Target, an archaeal peptidoglycan binding-like domain-containing protein: MLGGLYGFFIGFEEEPFTGEFGDRNLSSGMKGDDVTRLQEILNAAHEEKIGVDGSFGSQTEGAVKAFQEEDGLTVDGIVGKMTSAALQVIEIVETIDDEDTDEDIVQAETAFQKLISDMPFDVEQAIQKIWKRRLGLKIESLTIWWE

Starting minibinder, 94 residues: MTREEARKILEEVREDMVELLKKLVPEKKVKKYAEVMREMIENVMSDKREEFRKLLKLMKKYGAKSYIGARIAFRFALLVSILWEIAEREEEER

Here is the predicted structure of the unmutated complex.
Amino acid sequence: MLGGLYGFFIGFEEEPFTGEFGDRNLSSGMKGDDVTRLQEILNAAHEEKIGVDGSFGSQTEGAVKAFQEEDGLTVDGIVGKMTSAALQVIEIVETIDDEDTDEDIVQAETAFQKLISDMPFDVEQAIQKIWKRRLGLKIESLTIWWE
Amino acid sequence: MTREEARKILEEVREDMVELLKKLVPEKKVKKYAEVMREMIENVMSDKREEFRKLLKLMKKYGAKSYIGARIAFRFALLVSILWEIAEREEEER
């Protein structure tokens, strides 16, 4: 990922993109291997397939909007941080295999934990209320696991 | 607490988390995550890495591919592991 411009080219298409999927925001008109990866993930997520050509055109934008709507994200057709994270969760789930090594599982766990780090505060509060209501007096024995 | 008591608590938590999911994801996805969480309560493994592998495989099995749903299911899987460990320890100390 090392580059003199922090690994991305916003609106500049003359130089090949050399970063990884998720390193830059993706939107209509962009090209690169990360757009190819985007298209492959979208095809894994949906029955209606789009072309996989590394060019972010109207089919790709439409599929991104459909994914965003289905996943409760802002529907803007732009693959930003939240949309990229959500797509990577799909990729992890789709690639898990019975023959995966312990190293593959550790990598998936690490990536998954990083992807879930930005839980909306109101959702986290709702989960904590559920735990408090159902665990009551037993919650004291659970406090150790946070450390 | 016994393993049976832990299972009963986990089922109550699962039901509450299903109600939370109904507010956050499309209804067709709620059912998939309800099945994932139901199976997470079954045949609990002591190894947390094996429980995580089980979670991912269940999400794949049921086609449960939602960002917010996966985050909730992961939090549920952590609770399963914790309560099960507590129940095992307390039953062995009786």

The site is mostly helical. Binder helix 1 lies against target I130, W131 and the basic pair R133 and R134. Helices 3 and 4 cover a hydrophobic surface around target F112 and I116, bordered by acidic residues. All structures and binding effects described here come from computation, not experiment. Each variant is compared with the parent sequence, the best design up to that point.

M59F enlarges a helix 3 residue that rests on target V93. The variant is expected to be a much weaker binder. It yields no reliable pose, so crowding by the rigid ring is only a possible cause.

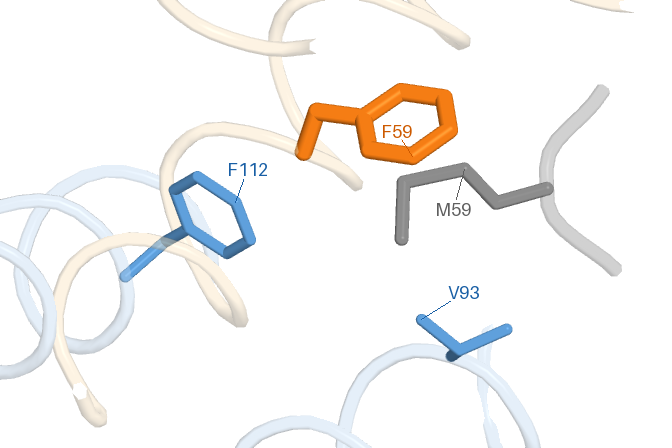
M59F is overlaid on the parent pose near target V93 and F112, with the old side chain gray, the new one orange and target residues blue. The close-ups each come from a single predicted structure, whose polar contacts are dashed; some don't hold up in repeat predictions, and the text doesn't count them.

S66L alters a loop serine hydrogen-bonded to target D71, and A70E a helix 4 alanine touching target F112. The pair ranks far lower and cannot be placed with confidence. Burying a carboxylate beside phenylalanine is plausibly costly, but neither mutation is tested alone.

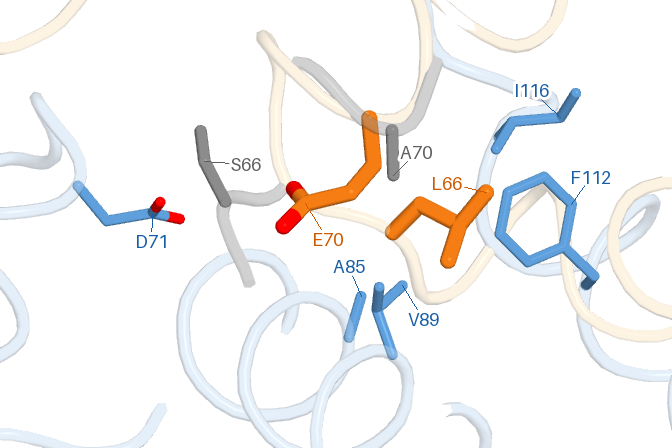
S66L and A70E are overlaid on the parent pose near target D71, V89 and F112.

Y67R replaces a helix 4 tyrosine that contacts target M82, A85, A86 and V89 and hydrogen-bonds to the target L115 backbone. It is predicted to weaken binding greatly, leaving no dependable pose. In these surroundings, arginine apparently cannot make up for the ring's packing.

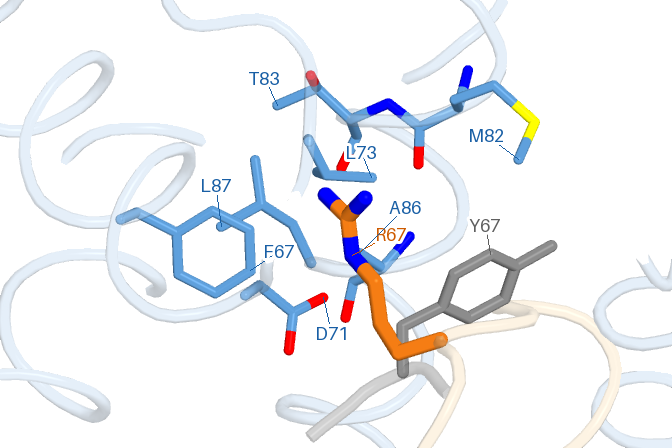
Y67R is overlaid on the parent pose near target D71, M82 and A86.

E12W removes a helix 1 glutamate paired with target R134, while K60W replaces a helix 3 lysine hydrogen-bonded to the backbone of target E94 and I96. The modelled interface deteriorates sharply. No clear pose emerges; lost polar contacts or added bulk could be responsible.

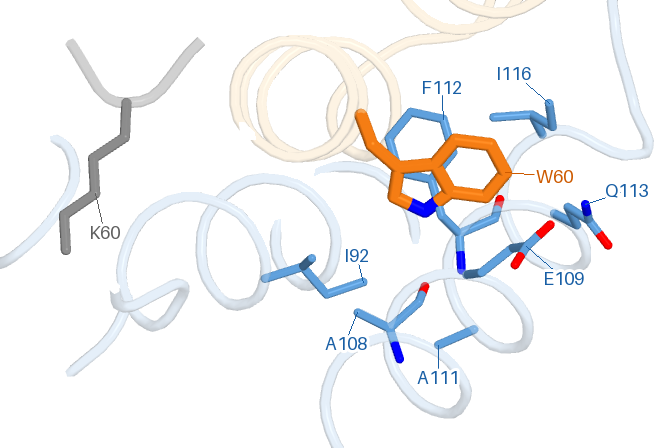
K60W is overlaid on the parent pose, with target I92, E109 and F112 drawn.

K60W is next combined with R53K, at a helix 3 arginine that touches target I105 and hydrogen-bonds to the target D100 backbone. This variant also ranks far lower, with its placement uncertain. The shared K60W is the natural suspect, although it is not isolated.

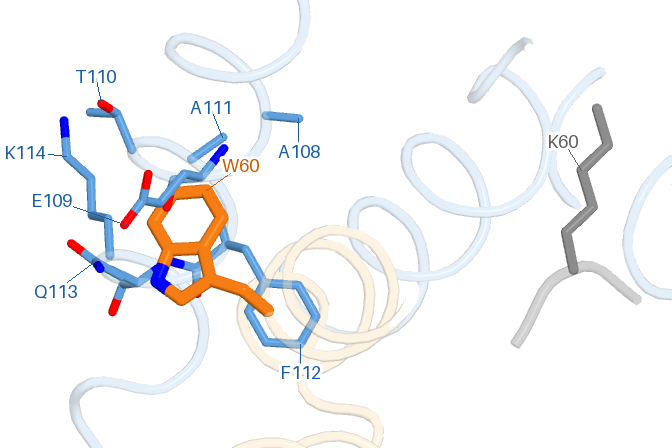
K60W is overlaid on the parent pose, with target A108, F112 and Q113 drawn.

S66T changes the serine bonded to target D71, and R75Y a helix 4 arginine that pairs with target E124 and lies against target I127 and W131. Predicted binding is essentially unchanged, and the parent sequence stays. T66 still touches target D71, while Y75 keeps the packing and hydrogen-bonds to target E124, perhaps standing in for the salt bridge.

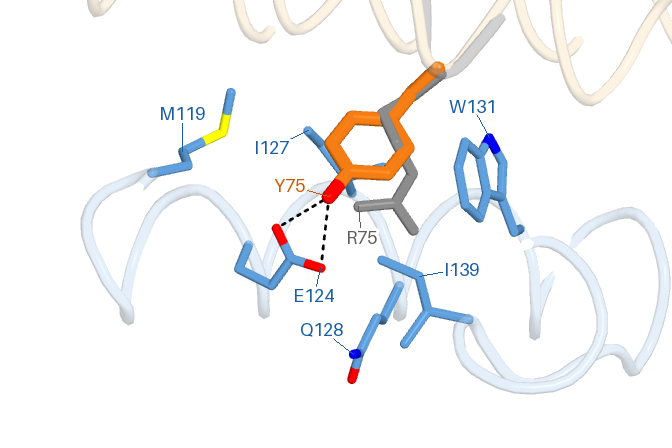
R75Y is shown with target E124, I127 and W131.

R71A and I82L both lie in helix 4. R71 contacts target I116, M119 and the D118 backbone, while I82 meets target L142 and W145. The modelled interface improves, and both mutations enter the parent sequence. Each position keeps its hydrophobic partners, and although the arginine's hydrogen bond is lost, binder Y67 gains one to the target M119 backbone. A smaller residue 71 may let the helix settle closer, but I82L could also contribute.

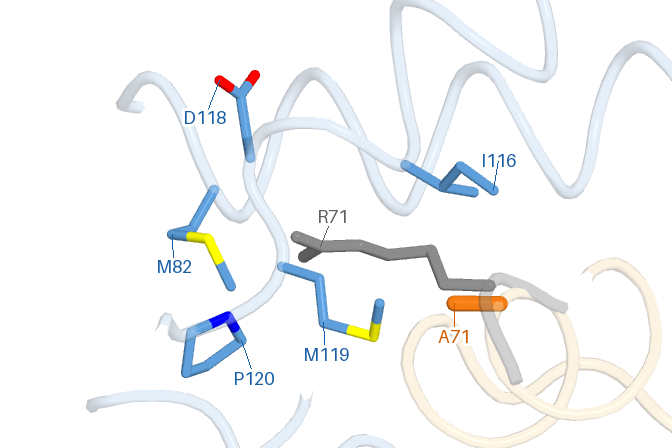
R71A is shown with target I116, D118 and M119.

D16N neutralizes a helix 1 aspartate paired with target R133 and R134; M59F accompanies it, at a methionine now touching target V93 and F112. The combination is expected to hurt. N16 still touches target I130 but loses the salt bridges, and F59 keeps its partners while binder L56 loses contact with target F112. Both changes may matter, given the earlier M59F result.

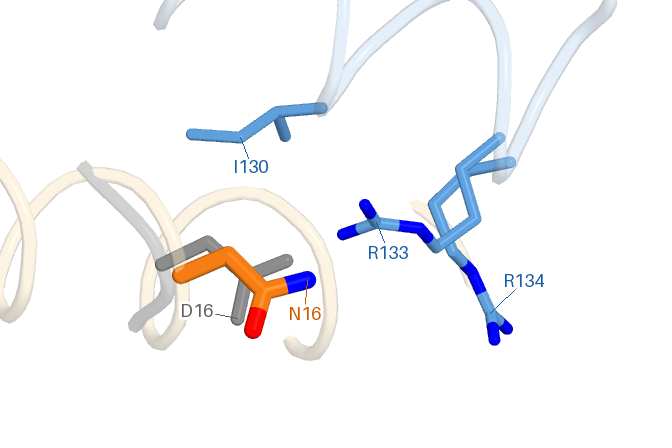
D16N is shown with target I130, R133 and R134.

K29E reverses the charge of a helix 2 lysine hydrogen-bonded to the target E70 backbone, and L78R replaces a helix 4 leucine that grazes target W146. Together they are predicted to strengthen binding, and both are carried forward. R78 forms a salt bridge with target E109, whereas E29 only brushes target E70. Binder P26 also gains contact with target D71 and G72, so the benefit need not come from the new bridge.

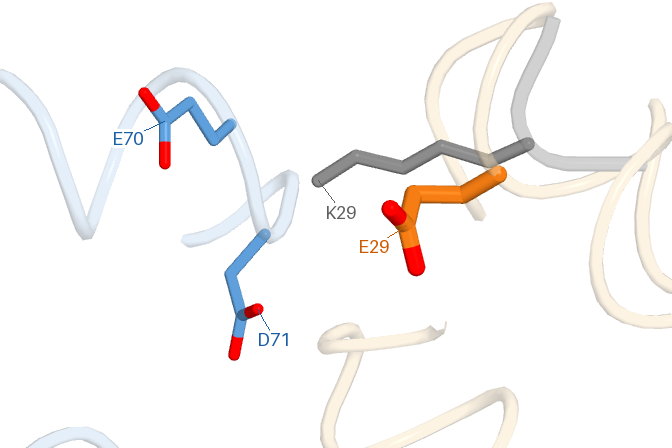
K29E is shown with target E70 and D71.

F52V shrinks a helix 3 residue nestled against target A108, E109 and F112, and A70G trims an alanine lightly touching target V89 and F112. The variant ranks lower. V52 reaches target I105 and E109 but loses A108 and F112, and G70 makes little contact. Reduced aromatic packing is a likely cost, and glycine may also loosen the helix.

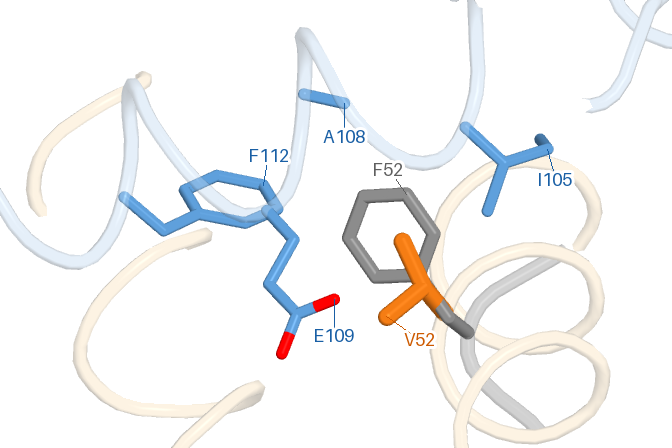
F52V is shown with target I105, A108, E109 and F112.

R53K alters the arginine bonded to the backbone of target D97 and D100, and R75F the one paired with target E124. The ranking hardly moves, and neither is kept. K53 bonds to the target D98 backbone instead, and F75 lies against target M119 and W131. These substitute contacts may offset those lost.

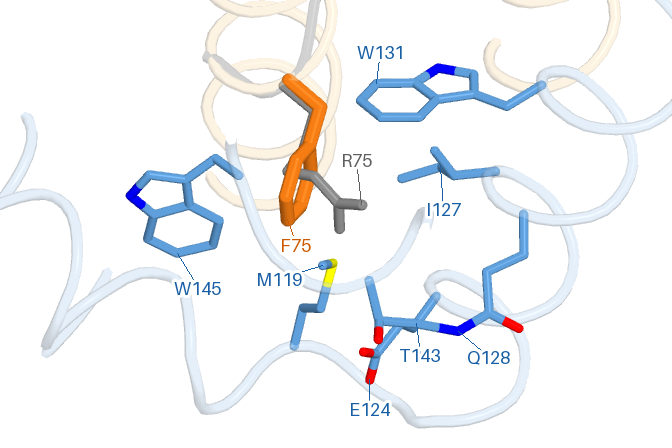
R75F is shown with target M119, E124 and W131.

Y67R is applied to the current parent sequence, where the tyrosine contacts target M82, A85, A86, L115, I116 and M119. The result is expected to be a stronger binder and becomes the parent sequence. R67 keeps the hydrogen bonds to target D71 and L115, lies along target A85, A86 and V89, and adds a salt bridge to target D118. One inference from this reversal is that removing nearby binder R71 makes room for another arginine or relieves repulsion, although other mutations also separate the two backgrounds.

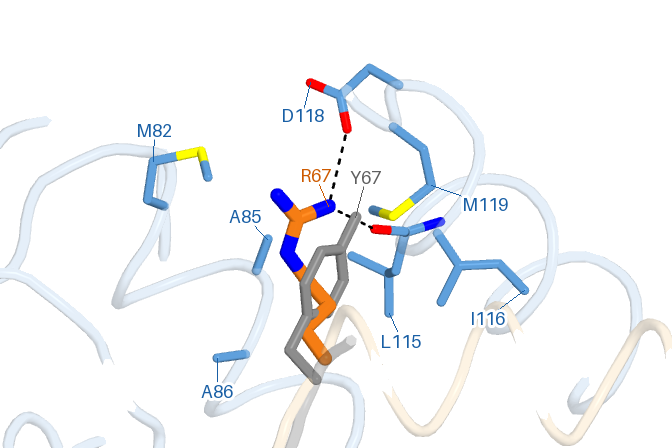
Y67R is shown with target A85, A86, L115 and D118.

R53Y replaces the arginine holding the target loop at D97 and D100, while A71I enlarges the alanine beside target I116 and M119. The modelled interface deteriorates. Y53 touches target I96 and I105 and hydrogen-bonds to target D100, but the arginine's backbone bonds are gone; I71 gains no partners. Either a poorer hold on the loop or bulk at 71 could explain this.

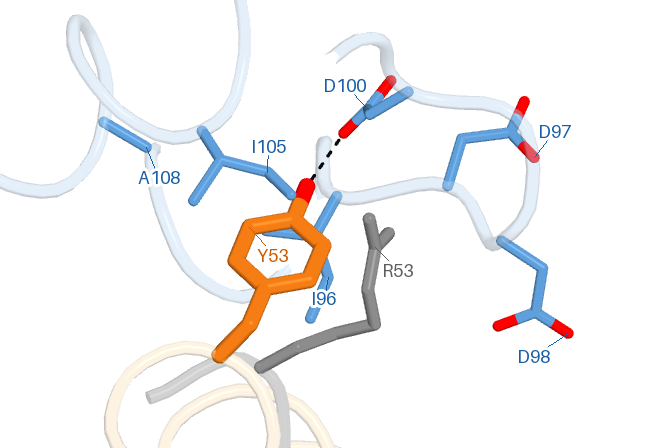
R53Y is shown with target I96, D97, D100 and I105.

R78L restores leucine where arginine pairs with target E109 and touches target W146. Little change in binding is predicted, so R78 stays. Leucine retains the tryptophan contact without the salt bridge, suggesting that the bridge is dispensable. K29E may therefore underlie the earlier gain, though its own contacts do not explain how.

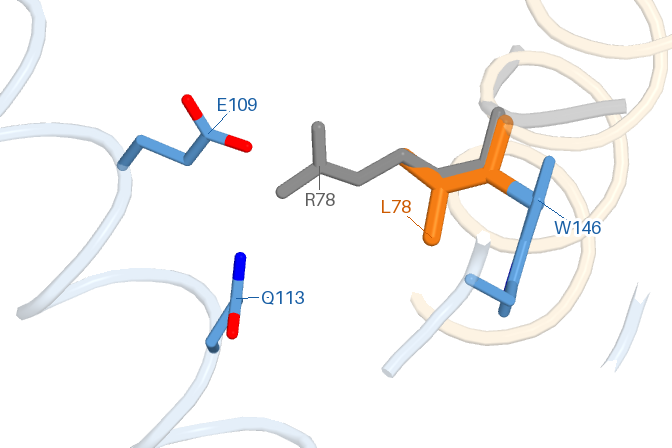
R78L is shown with target E109, Q113 and W146.

R53S shortens the arginine bonded to the backbone of target D97 and D100, and R67Y reverts the one paired with target D118. This pair is predicted to weaken binding. S53 keeps only its contact with target I105, and Y67 packs more broadly but lacks the salt bridge. Both polar losses plausibly contribute.

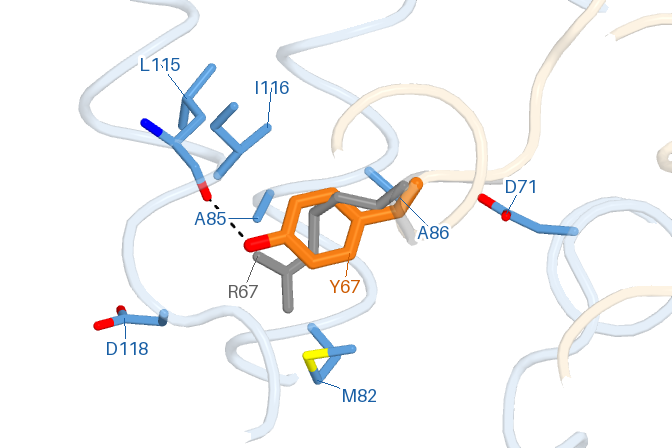
R67Y is shown with target M82, L115, I116 and D118.

F52K puts a charge where phenylalanine meets target A108, E109 and F112, and K57P replaces a helix 3 lysine paired with target D98. The variant ranks far lower. Neither new residue holds a consistent contact, and the pose shifts, bringing binder L20, K23 and L24 against target F121. A charge facing a hydrophobic patch and a helix-breaking proline could each dislodge helix 3.

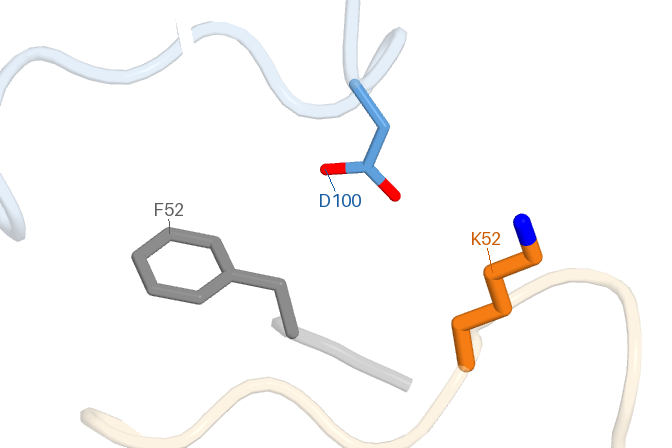
F52K is shown with target D100, with the parent binder overlaid on the new pose.

The best design carries K29E, Y67R, R71A, L78R and I82L, ranks far above the start and has a confidently predicted interface: MTREEARKILEEVREDMVELLKKLVPEKEVKKYAEVMREMIENVMSDKREEFRKLLKLMKKYGAKSRIGAAIAFRFARLVSLLWEIAEREEEER

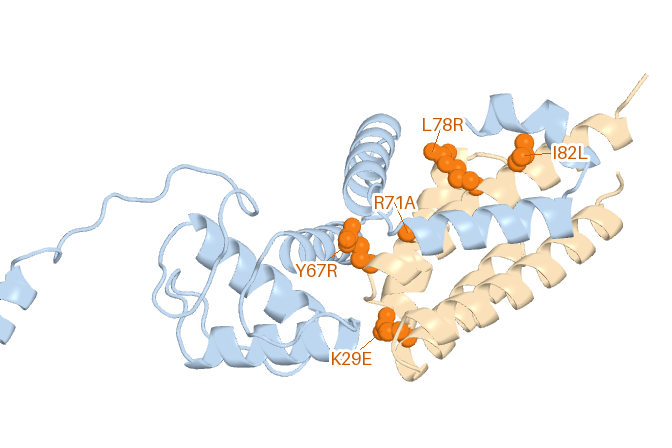
The final complex shows the target in pale blue and the binder in pale orange, with side chains that differ from the start as orange spheres.

For this target, the predictions favor a hydrophobic center with charged edges. Binder F52, L56, M59 and F74 surround target F112, with an aromatic ring apparently preferred at 52 and methionine over phenylalanine at 59. Binder V13, M17, L79 and L82 extend the packing toward target W131 and W145. At the edges, acidic binder residues 12 and 16 face target R133 and R134, while long basic side chains at 53 and 60 reach the target backbone between E94 and D100.

Arginine at binder position 67, reaching target D118, is favored only in the later background, which has a small alanine at 71. That background also has glutamate at 29 and leucine at 82, whose separate contributions are unresolved. Position 75 appears to accept arginine or an aromatic ring, and 78 arginine or leucine. Judging from paired mutations, the predictions disfavor tryptophan at 60, loss of charge at 16, valine or lysine at 52, serine or tyrosine at 53, glutamate or glycine at 70, and proline within helix 3.